Researcher: The target, a bifunctional nuclease family protein from an Anaerolineae bacterium, is: MNEMTVEGILISMMSEHRILLLKEVAGDRHLPIWIGQYEADAIVIGLRNTAVPRPLTHDLLANVLADLGATVSHIEVHTLEHDTFYSYIVLRVADELLRADARPSDAIALAVRINAPIFVSDAVLERAGITVDADLSDEEDGALSAFRDFVNTMNLDDLTLP

The starting 91-residue minibinder is: GMEELLRILLRYLEEEGVFEEEDDEVIKAKALALFKKALREYYGEEEVKRLFSPGPEGPMPNPEALAFYFSEEQVEEIAEILLDLVKRARQ

Structure prediction before any mutation:
């Protein structure tokens, strides 16, 4: 198991989907998890500690677990099968460990609210992990810079405006 | 190419009245939404489907799709570029 942090949420420029991006604490691999916009919003709210007047779903989940005497030990993203990531919320109840099946988005939305550690299995990282290197980082900066340069140097007189 | 995409975007900006807006934050929000729409028109519905198949809670179905994902900071930078484009096209 490899400890991960939430690096951030990536926003699609052509769909409503988001990527939850996890980063290895002790390495340079990332795990991109494709999630919906509502699931991403729940994670962002937790990451920012956004004040809300009423508990949202993942706040309610945390409260119910605590009221029942459960503590969250950690999250495990343990399996990738049929293009789906599987995870556990690992709970401690009266000296027993229980593994509750959860979508990664829900498990992580909970984890960010209560600062529970997040782990990803070696098998999942080997199969779906990516490594960001200096060349990939330079290409991303270059693409935005190239777009900016094109817009700034483009002769708008050559384009027909209504 | 980039010119064709910008022509599509400029058409949408005109149609939606963005050049008449005076509030920079409203311009950025509208221009960003129209940039997304322009990208979808430029690539076409079938290519969008190919890149972004449904299947939440899994790996990206197509690695090429990563080129169309941006951090919040990058989205703000795109919005600023679009704001500048709108202001230049106004003059």
């Amino acid at each position: 198991m490899n400890e991960m942090t939430v690096e951030g949420i990536l926003i699609s420029m052509m769909s409503e989907h988001r990527i939850l991006l996890l980063k290895e604490v002790a390495g340079d691999r990332h795990l991109p998890i494709w999630i919906g916009q509502y699931e991403a919003d729940a994670i962002v709210i937790g990451l920012r500690n956004t004040a809300v007047p009423r508990p949202l779903t993942h706040d309610l989940l945390a409260n119910v677990l605590a009221d029942l005497g459960a503590t969250v030990s950690h999250i495990e993203v343990h399996t990738l099968e049929h293009d789906t990531f599987y995870s556990y919320i690992v709970l401690r109840v009266a000296d027993e460990l229980l593994r509750a099946d959860a979508r990664p988005s829900d498990a992580i939305a909970l984890a960010v609210r209560i600062n529970a550690p997040i782990f990803v299995s070696d098998a999942v990282l080997e199969r779906a992990g990516i490594t960001v290197d200096a060349d990939l980082s330079d290409e991303e900066d270059g693409a935005l810079s190239a777009f900016r340069d094109f817009v700034n140097t483009m002769n708008l007189d050559d384009l027909t405006l209504p | 190419g980039m010119e064709e995409l910008l022509r599509i975007l400029l058409r949408y900006l005109e149609e939606e009245g963005v050049f008449e807006e005076e509030d920079d934050e409203v311009i950025k929000a509208k221009a960003l939404a129209l940039f997304k729409k322009a990208l979808r028109e430029y690539y076409g519905e079938e290519e969008v489907k190919r890149l972004f198949s449904p299947g939440p809670e899994g790996p990206m179905p197509n690695p090429e799709a990563l080129a169309f994902y941006f951090s919040e900071e990058q989205v703000e930078e795109i919005a600023e570029i679009l704001l500048d484009l709108v202001k230049r096209a106004r003059q």

Where do they meet?

Modeller: The binder's first and last helices cover a hydrophobic target surface around Phe147, Phe150 and Val151. Its middle helices surround the target's Met13 and Met14, and a long loop runs beside the target's Trp34. All structures and outcomes here are computed, and none is an experimental measurement.

Researcher: What do serine 53 to arginine and isoleucine 78 to phenylalanine do?

Modeller: The pair is predicted to be harmless, with no real gain. Arg53 forms a salt bridge with the target's Asp83, and Phe78 reaches its Phe147, but binder Ile81 loses target Val151. The starting design remains the baseline.

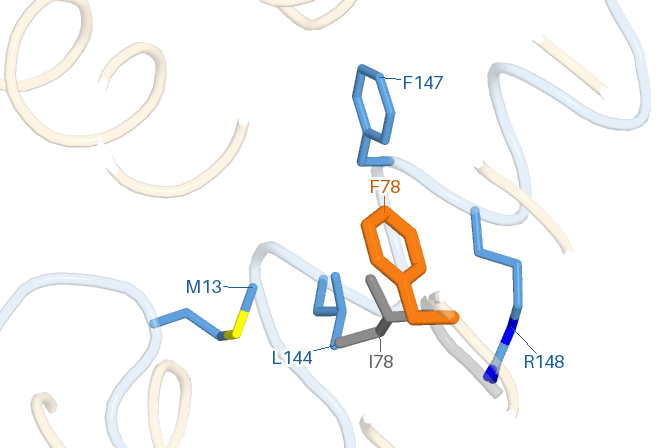
Isoleucine 78 to phenylalanine near target Leu144 and Phe147, with the old side chain gray, the new orange and the target blue. Dashes in these pictures mark polar contacts in a single prediction; only those that persist from model to model count as bonds in the text.

Researcher: And valine 48 to leucine with leucine 51 to isoleucine?

Modeller: This candidate is a poorer predicted binder. Leu48 leans more fully on the target's Met14, while position 51 stays off the interface. Binder Arg40 stops packing against Met14, so one contact may simply displace another.

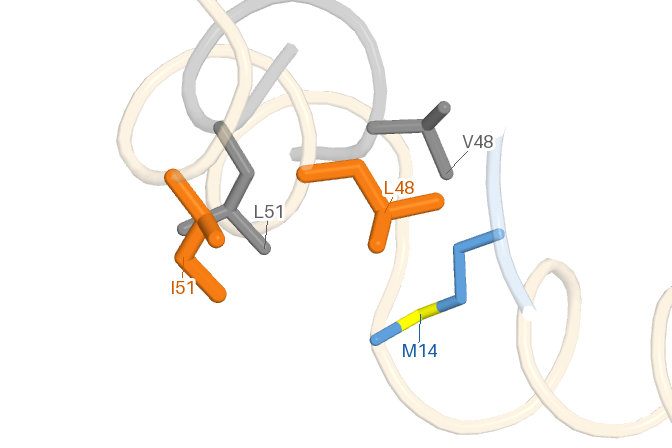
Valine 48 to leucine and leucine 51 to isoleucine, with target Met14.

Researcher: What about arginine 40 to threonine with proline 56 to alanine?

Modeller: It is expected to be a weaker binder, and its placement is too uncertain to describe. Arg40 normally hydrogen-bonds to the backbone of target Met14, which threonine is probably too short to reach. Pro56 only grazes the target, but may stiffen the loop.

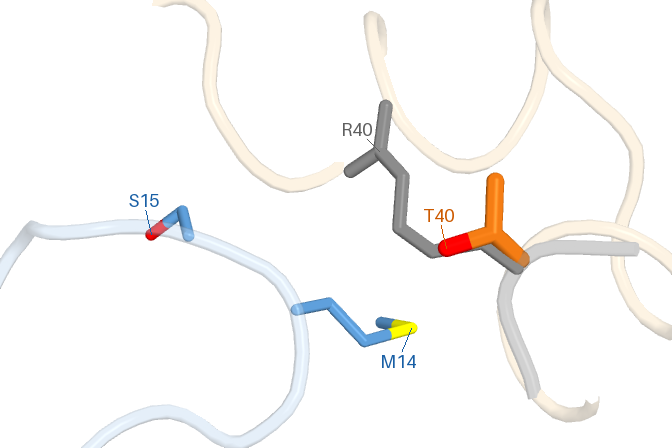
Arginine 40 to threonine, with target Met14 and Ser15.

Researcher: How about methionine 2 to lysine and proline 59 to lysine?

Modeller: This is a far better predicted binder and becomes the baseline. Lys2 keeps the target's Phe150 but loses Phe147. Where Pro59 lay against target Leu80, Asp83 and Phe85, Lys59 hydrogen-bonds to Thr84 and the backbones of Trp34 and His82. Replacing proline frees a backbone NH, which may help the loop settle, though neither mutation is isolated.

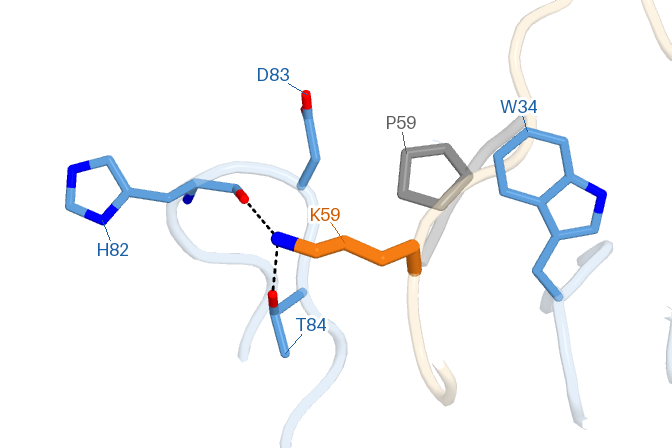
Proline 59 to lysine by target Trp34, His82, Asp83 and Thr84, with the old binder overlaid on the new pose.

Researcher: Then lysine 59 to aspartate with alanine 65 to glutamate?

Modeller: Together they are predicted to be harmful. Asp59 keeps the bonds to target Trp34 and Thr84 but loses His82 and Asp83, perhaps repelled by the latter's negative charge. Position 65 only brushes Trp34 either way.

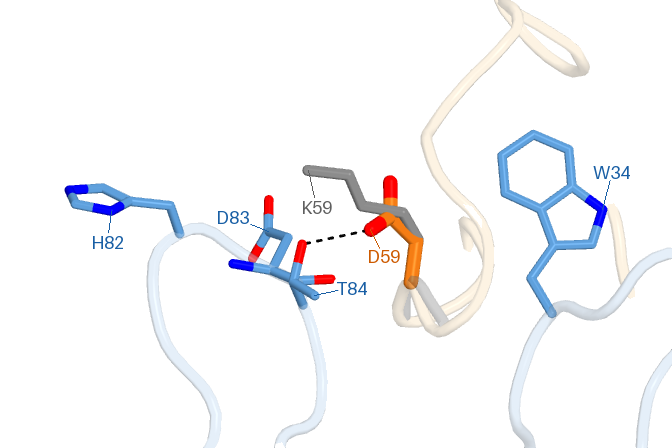
Lysine 59 to aspartate beside target Trp34, His82, Asp83 and Thr84.

Researcher: Leucine 39 to phenylalanine and tyrosine 69 to phenylalanine?

Modeller: The candidate is expected to be a weaker binder. Phe39 retains the target's Met13 and Met14 and adds Ala143. Phe69 still lies along the target's Leu10 to Ile19 stretch, but lacks the hydroxyl and loses contact with Trp34, including a hydrogen bond. Either mutation could be responsible.

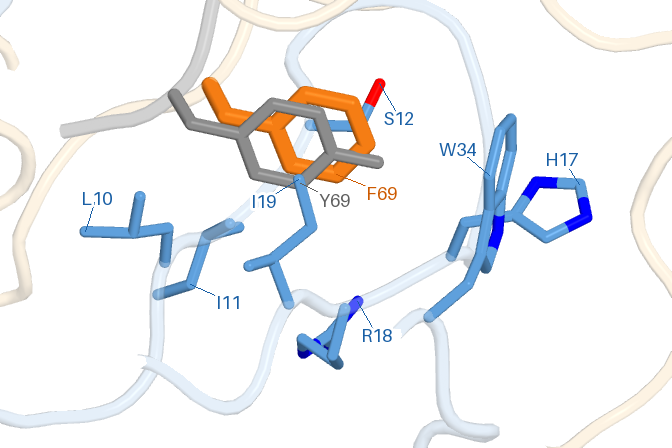
Tyrosine 69 to phenylalanine among target Ile11, Arg18, Ile19 and Trp34.

Researcher: What happens with glycine 58 to methionine and phenylalanine 70 to isoleucine?

Modeller: They give a poorer predicted binder. Both positions keep their backbone bonds, and Met58 adds packing against target Ile35 and Arg103 to Ser105. Binder Glu57 loses Ile35, however, so the added bulk may crowd the loop.

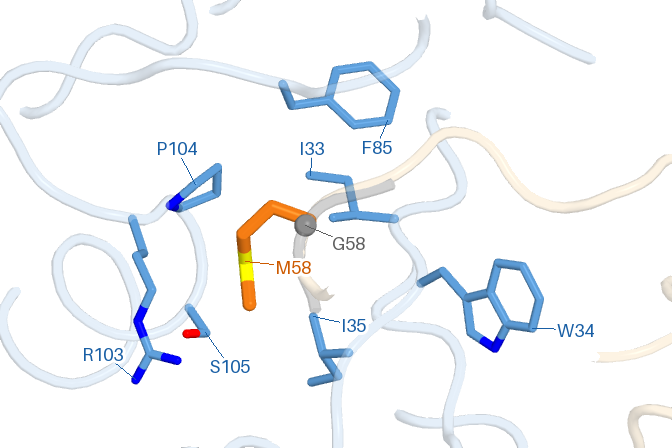
Glycine 58 to methionine near target Trp34, Ile35, Phe85 and Arg103.

Researcher: And lysine 2 to aspartate with phenylalanine 35 to lysine?

Modeller: These are predicted to be harmless, leaving the baseline unchanged. Asp2 still touches the target's Phe150, suggesting that charge matters little there. Lys35 keeps target Met13 but loses Phe147, while binder Lys36 gains a possibly compensating salt bridge to target Glu16.

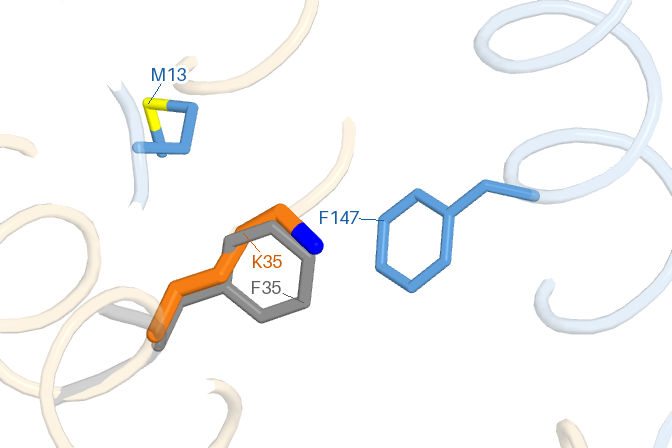
Phenylalanine 35 to lysine, with target Met13 and Phe147.

Researcher: What of arginine 7 to glutamate with serine 53 to proline?

Modeller: This candidate is expected to be a much stronger binder, and both mutations are carried forward. Neither old residue held a steady contact. Now Glu7 rests against the target's Leu159, and Pro53 skims its His17 and Trp34. Binder Lys36 engages target Met14, Ser15 and Glu16. Proline may preshape the loop, but these modest contacts do not fully explain the gain.

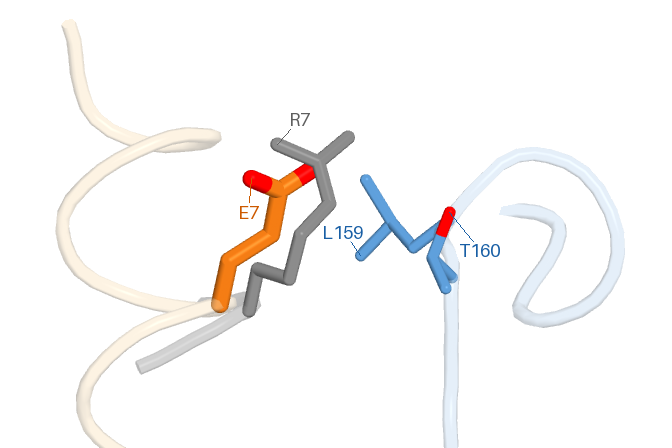
Arginine 7 to glutamate beside target Leu159 and Thr160.

Researcher: From there, tyrosine 69 to phenylalanine with alanine 89 to valine?

Modeller: The combination is predicted to be harmful. Phe69 keeps tyrosine's contacts and adds target Trp34. Val89 reaches target Leu161, which binder Leu10 loses. Both Phe69 candidates suffer, hinting that tyrosine is preferred, but this baseline has no Tyr69 bond to Trp34, so that bond cannot explain both.

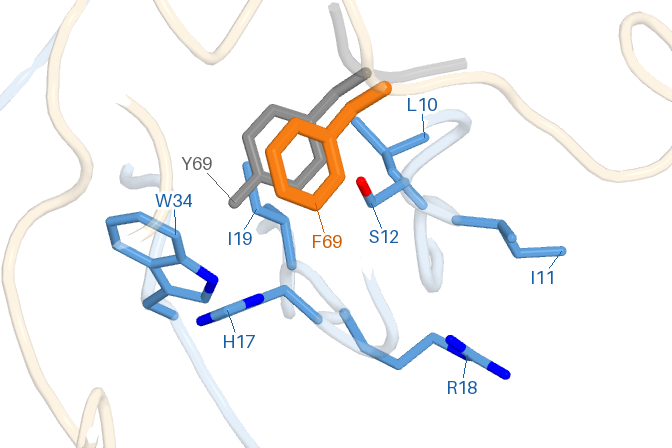
Tyrosine 69 to phenylalanine, with target Ser12, His17, Ile19 and Trp34.

Researcher: Phenylalanine 52 to leucine and isoleucine 81 to valine?

Modeller: That is a far poorer predicted binder. Phe52 spans the target's Ser12, Met14, Ser15 and His17, whereas leucine reaches only Met14. Val81 trades target Arg148 for Val151, and binder Lys36 loses its hold on the Met14 loop. A flat ring may fit that loop better.

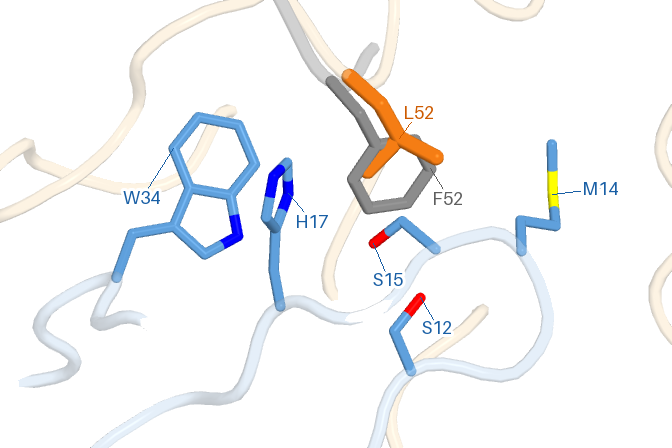
Phenylalanine 52 to leucine by target Ser12, Met14, Ser15 and His17.

Researcher: How do alanine 67 to isoleucine and phenylalanine 70 to leucine fare?

Modeller: They are predicted to be harmless, and the baseline stands. Position 67 stays clear of the target. Leu70 loses target Glu140 but keeps Met13 and the backbone bond to Ile11, so a ring seems optional here.

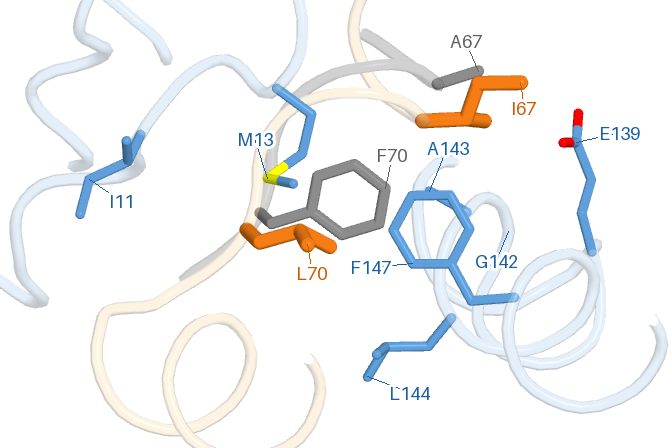
Phenylalanine 70 to leucine and alanine 67 to isoleucine, with target Ile11, Met13 and Leu144.

Researcher: And lysine 59 to alanine with phenylalanine 68 to isoleucine?

Modeller: The result is expected to be a much weaker binder. Ala59 moves from the target's Trp34 toward Leu80 and Phe85, switching its backbone bond to Asp83. Ile68 still touches target Met14 but loses the backbone bond to Met13, and binder Lys36 lets go of that loop. Both segments may be slipping out of position.

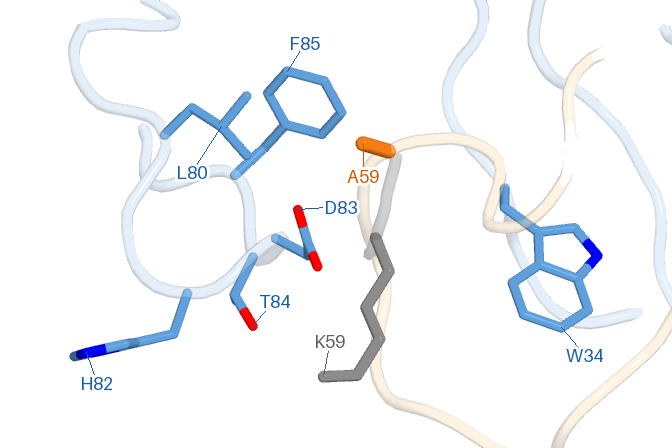
Lysine 59 to alanine among target Trp34, Leu80, Asp83 and Phe85.

Researcher: What about leucine 10 to phenylalanine with arginine 40 to histidine?

Modeller: This pair is predicted to be harmful. Phe10 shifts from the target's Leu161 to Leu159, which binder Leu6 loses. His40 hardly reaches target Met14 and drops arginine's hydrogen bond, again suggesting that length matters there.

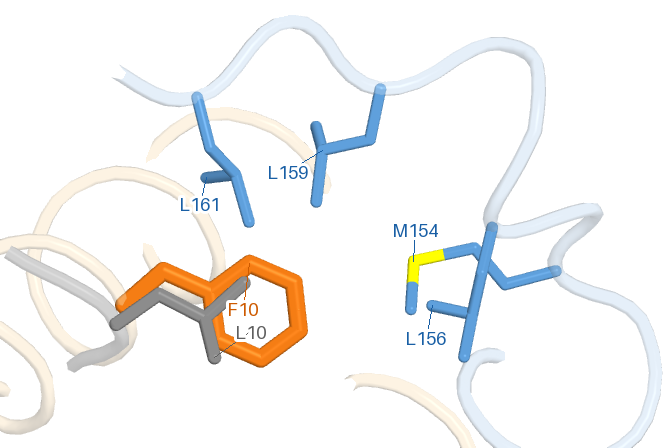
Leucine 10 to phenylalanine near target Leu159 and Leu161.

Researcher: Glycine 55 to isoleucine and phenylalanine 68 to glutamine?

Modeller: The candidate is a poorer predicted binder. Ile55 loses glycine's faint contact with target Trp34. Gln68, like Ile68, keeps target Met14 but loses the backbone bond to Met13, so phenylalanine may hold the backbone in place.

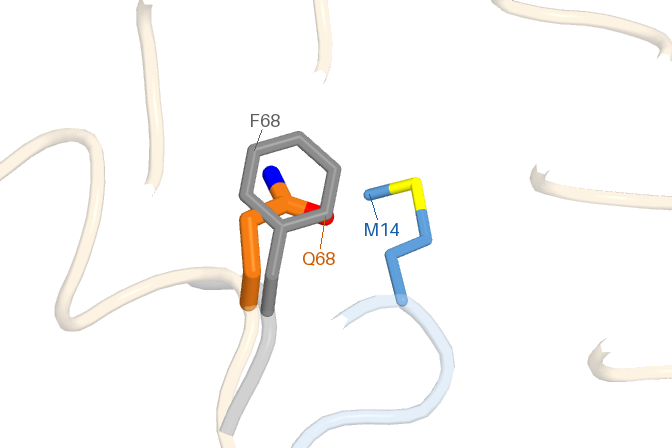
Phenylalanine 68 to glutamine beside target Met14.

Researcher: And phenylalanine 52 to histidine with leucine 85 to isoleucine?

Modeller: These are predicted to be harmless, without displacing the baseline. His52 keeps the target's Met14, Ser15 and His17 and hydrogen-bonds to Ser12, consistent with a preference for a ring. Ile85 keeps target Val151 and adds Phe147.

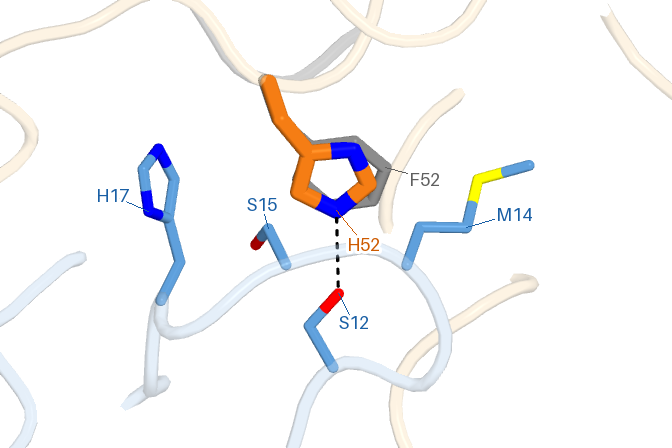
Phenylalanine 52 to histidine by target Ser12, Met14, Ser15 and His17.

Researcher: Which design comes out best?

Modeller: The one carrying Lys2, Glu7, Pro53 and Lys59. It is a far better predicted binder than the start, with a confidently modelled interface: GKEELLEILLRYLEEEGVFEEEDDEVIKAKALALFKKALREYYGEEEVKRLFPPGPEGKMPNPEALAFYFSEEQVEEIAEILLDLVKRARQ

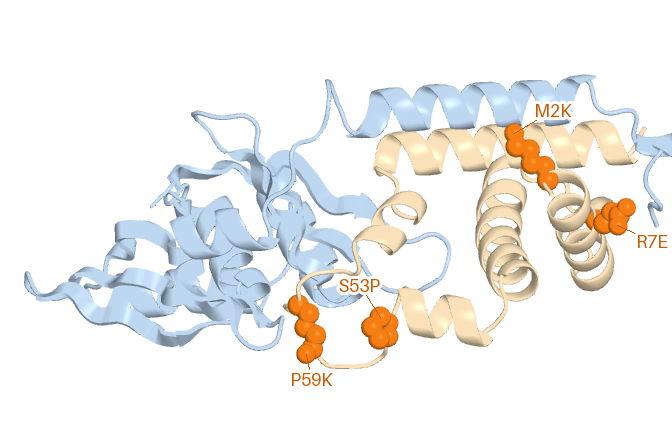
The final complex, with the target pale blue, the binder pale orange and side chains that differ from the start as orange spheres.

Researcher: So what does this target want?

Modeller: The mutations come in pairs, so single-position preferences are inferences. Around the target's Met13 and Met14 loop, the predictions favor a ring at binder position 52, Phe68, Tyr69, and the long reach of Lys36 and Arg40, with phenylalanine or leucine at 70. Beside target Trp34, they favor a loop with Pro53, a small Gly58 and Lys59, the latter two pairing backbone to backbone with the target. The target's Leu144 to Leu161 surface suits hydrophobic residues at binder positions 6, 10, 78, 81 and 85, with Glu7 alongside, while position 2 tolerates either charge.

The predictions argue against shortening Arg40, losing the rings at 52 or 68, putting aspartate or alanine at 59, and adding bulk that takes over a neighbour's contact.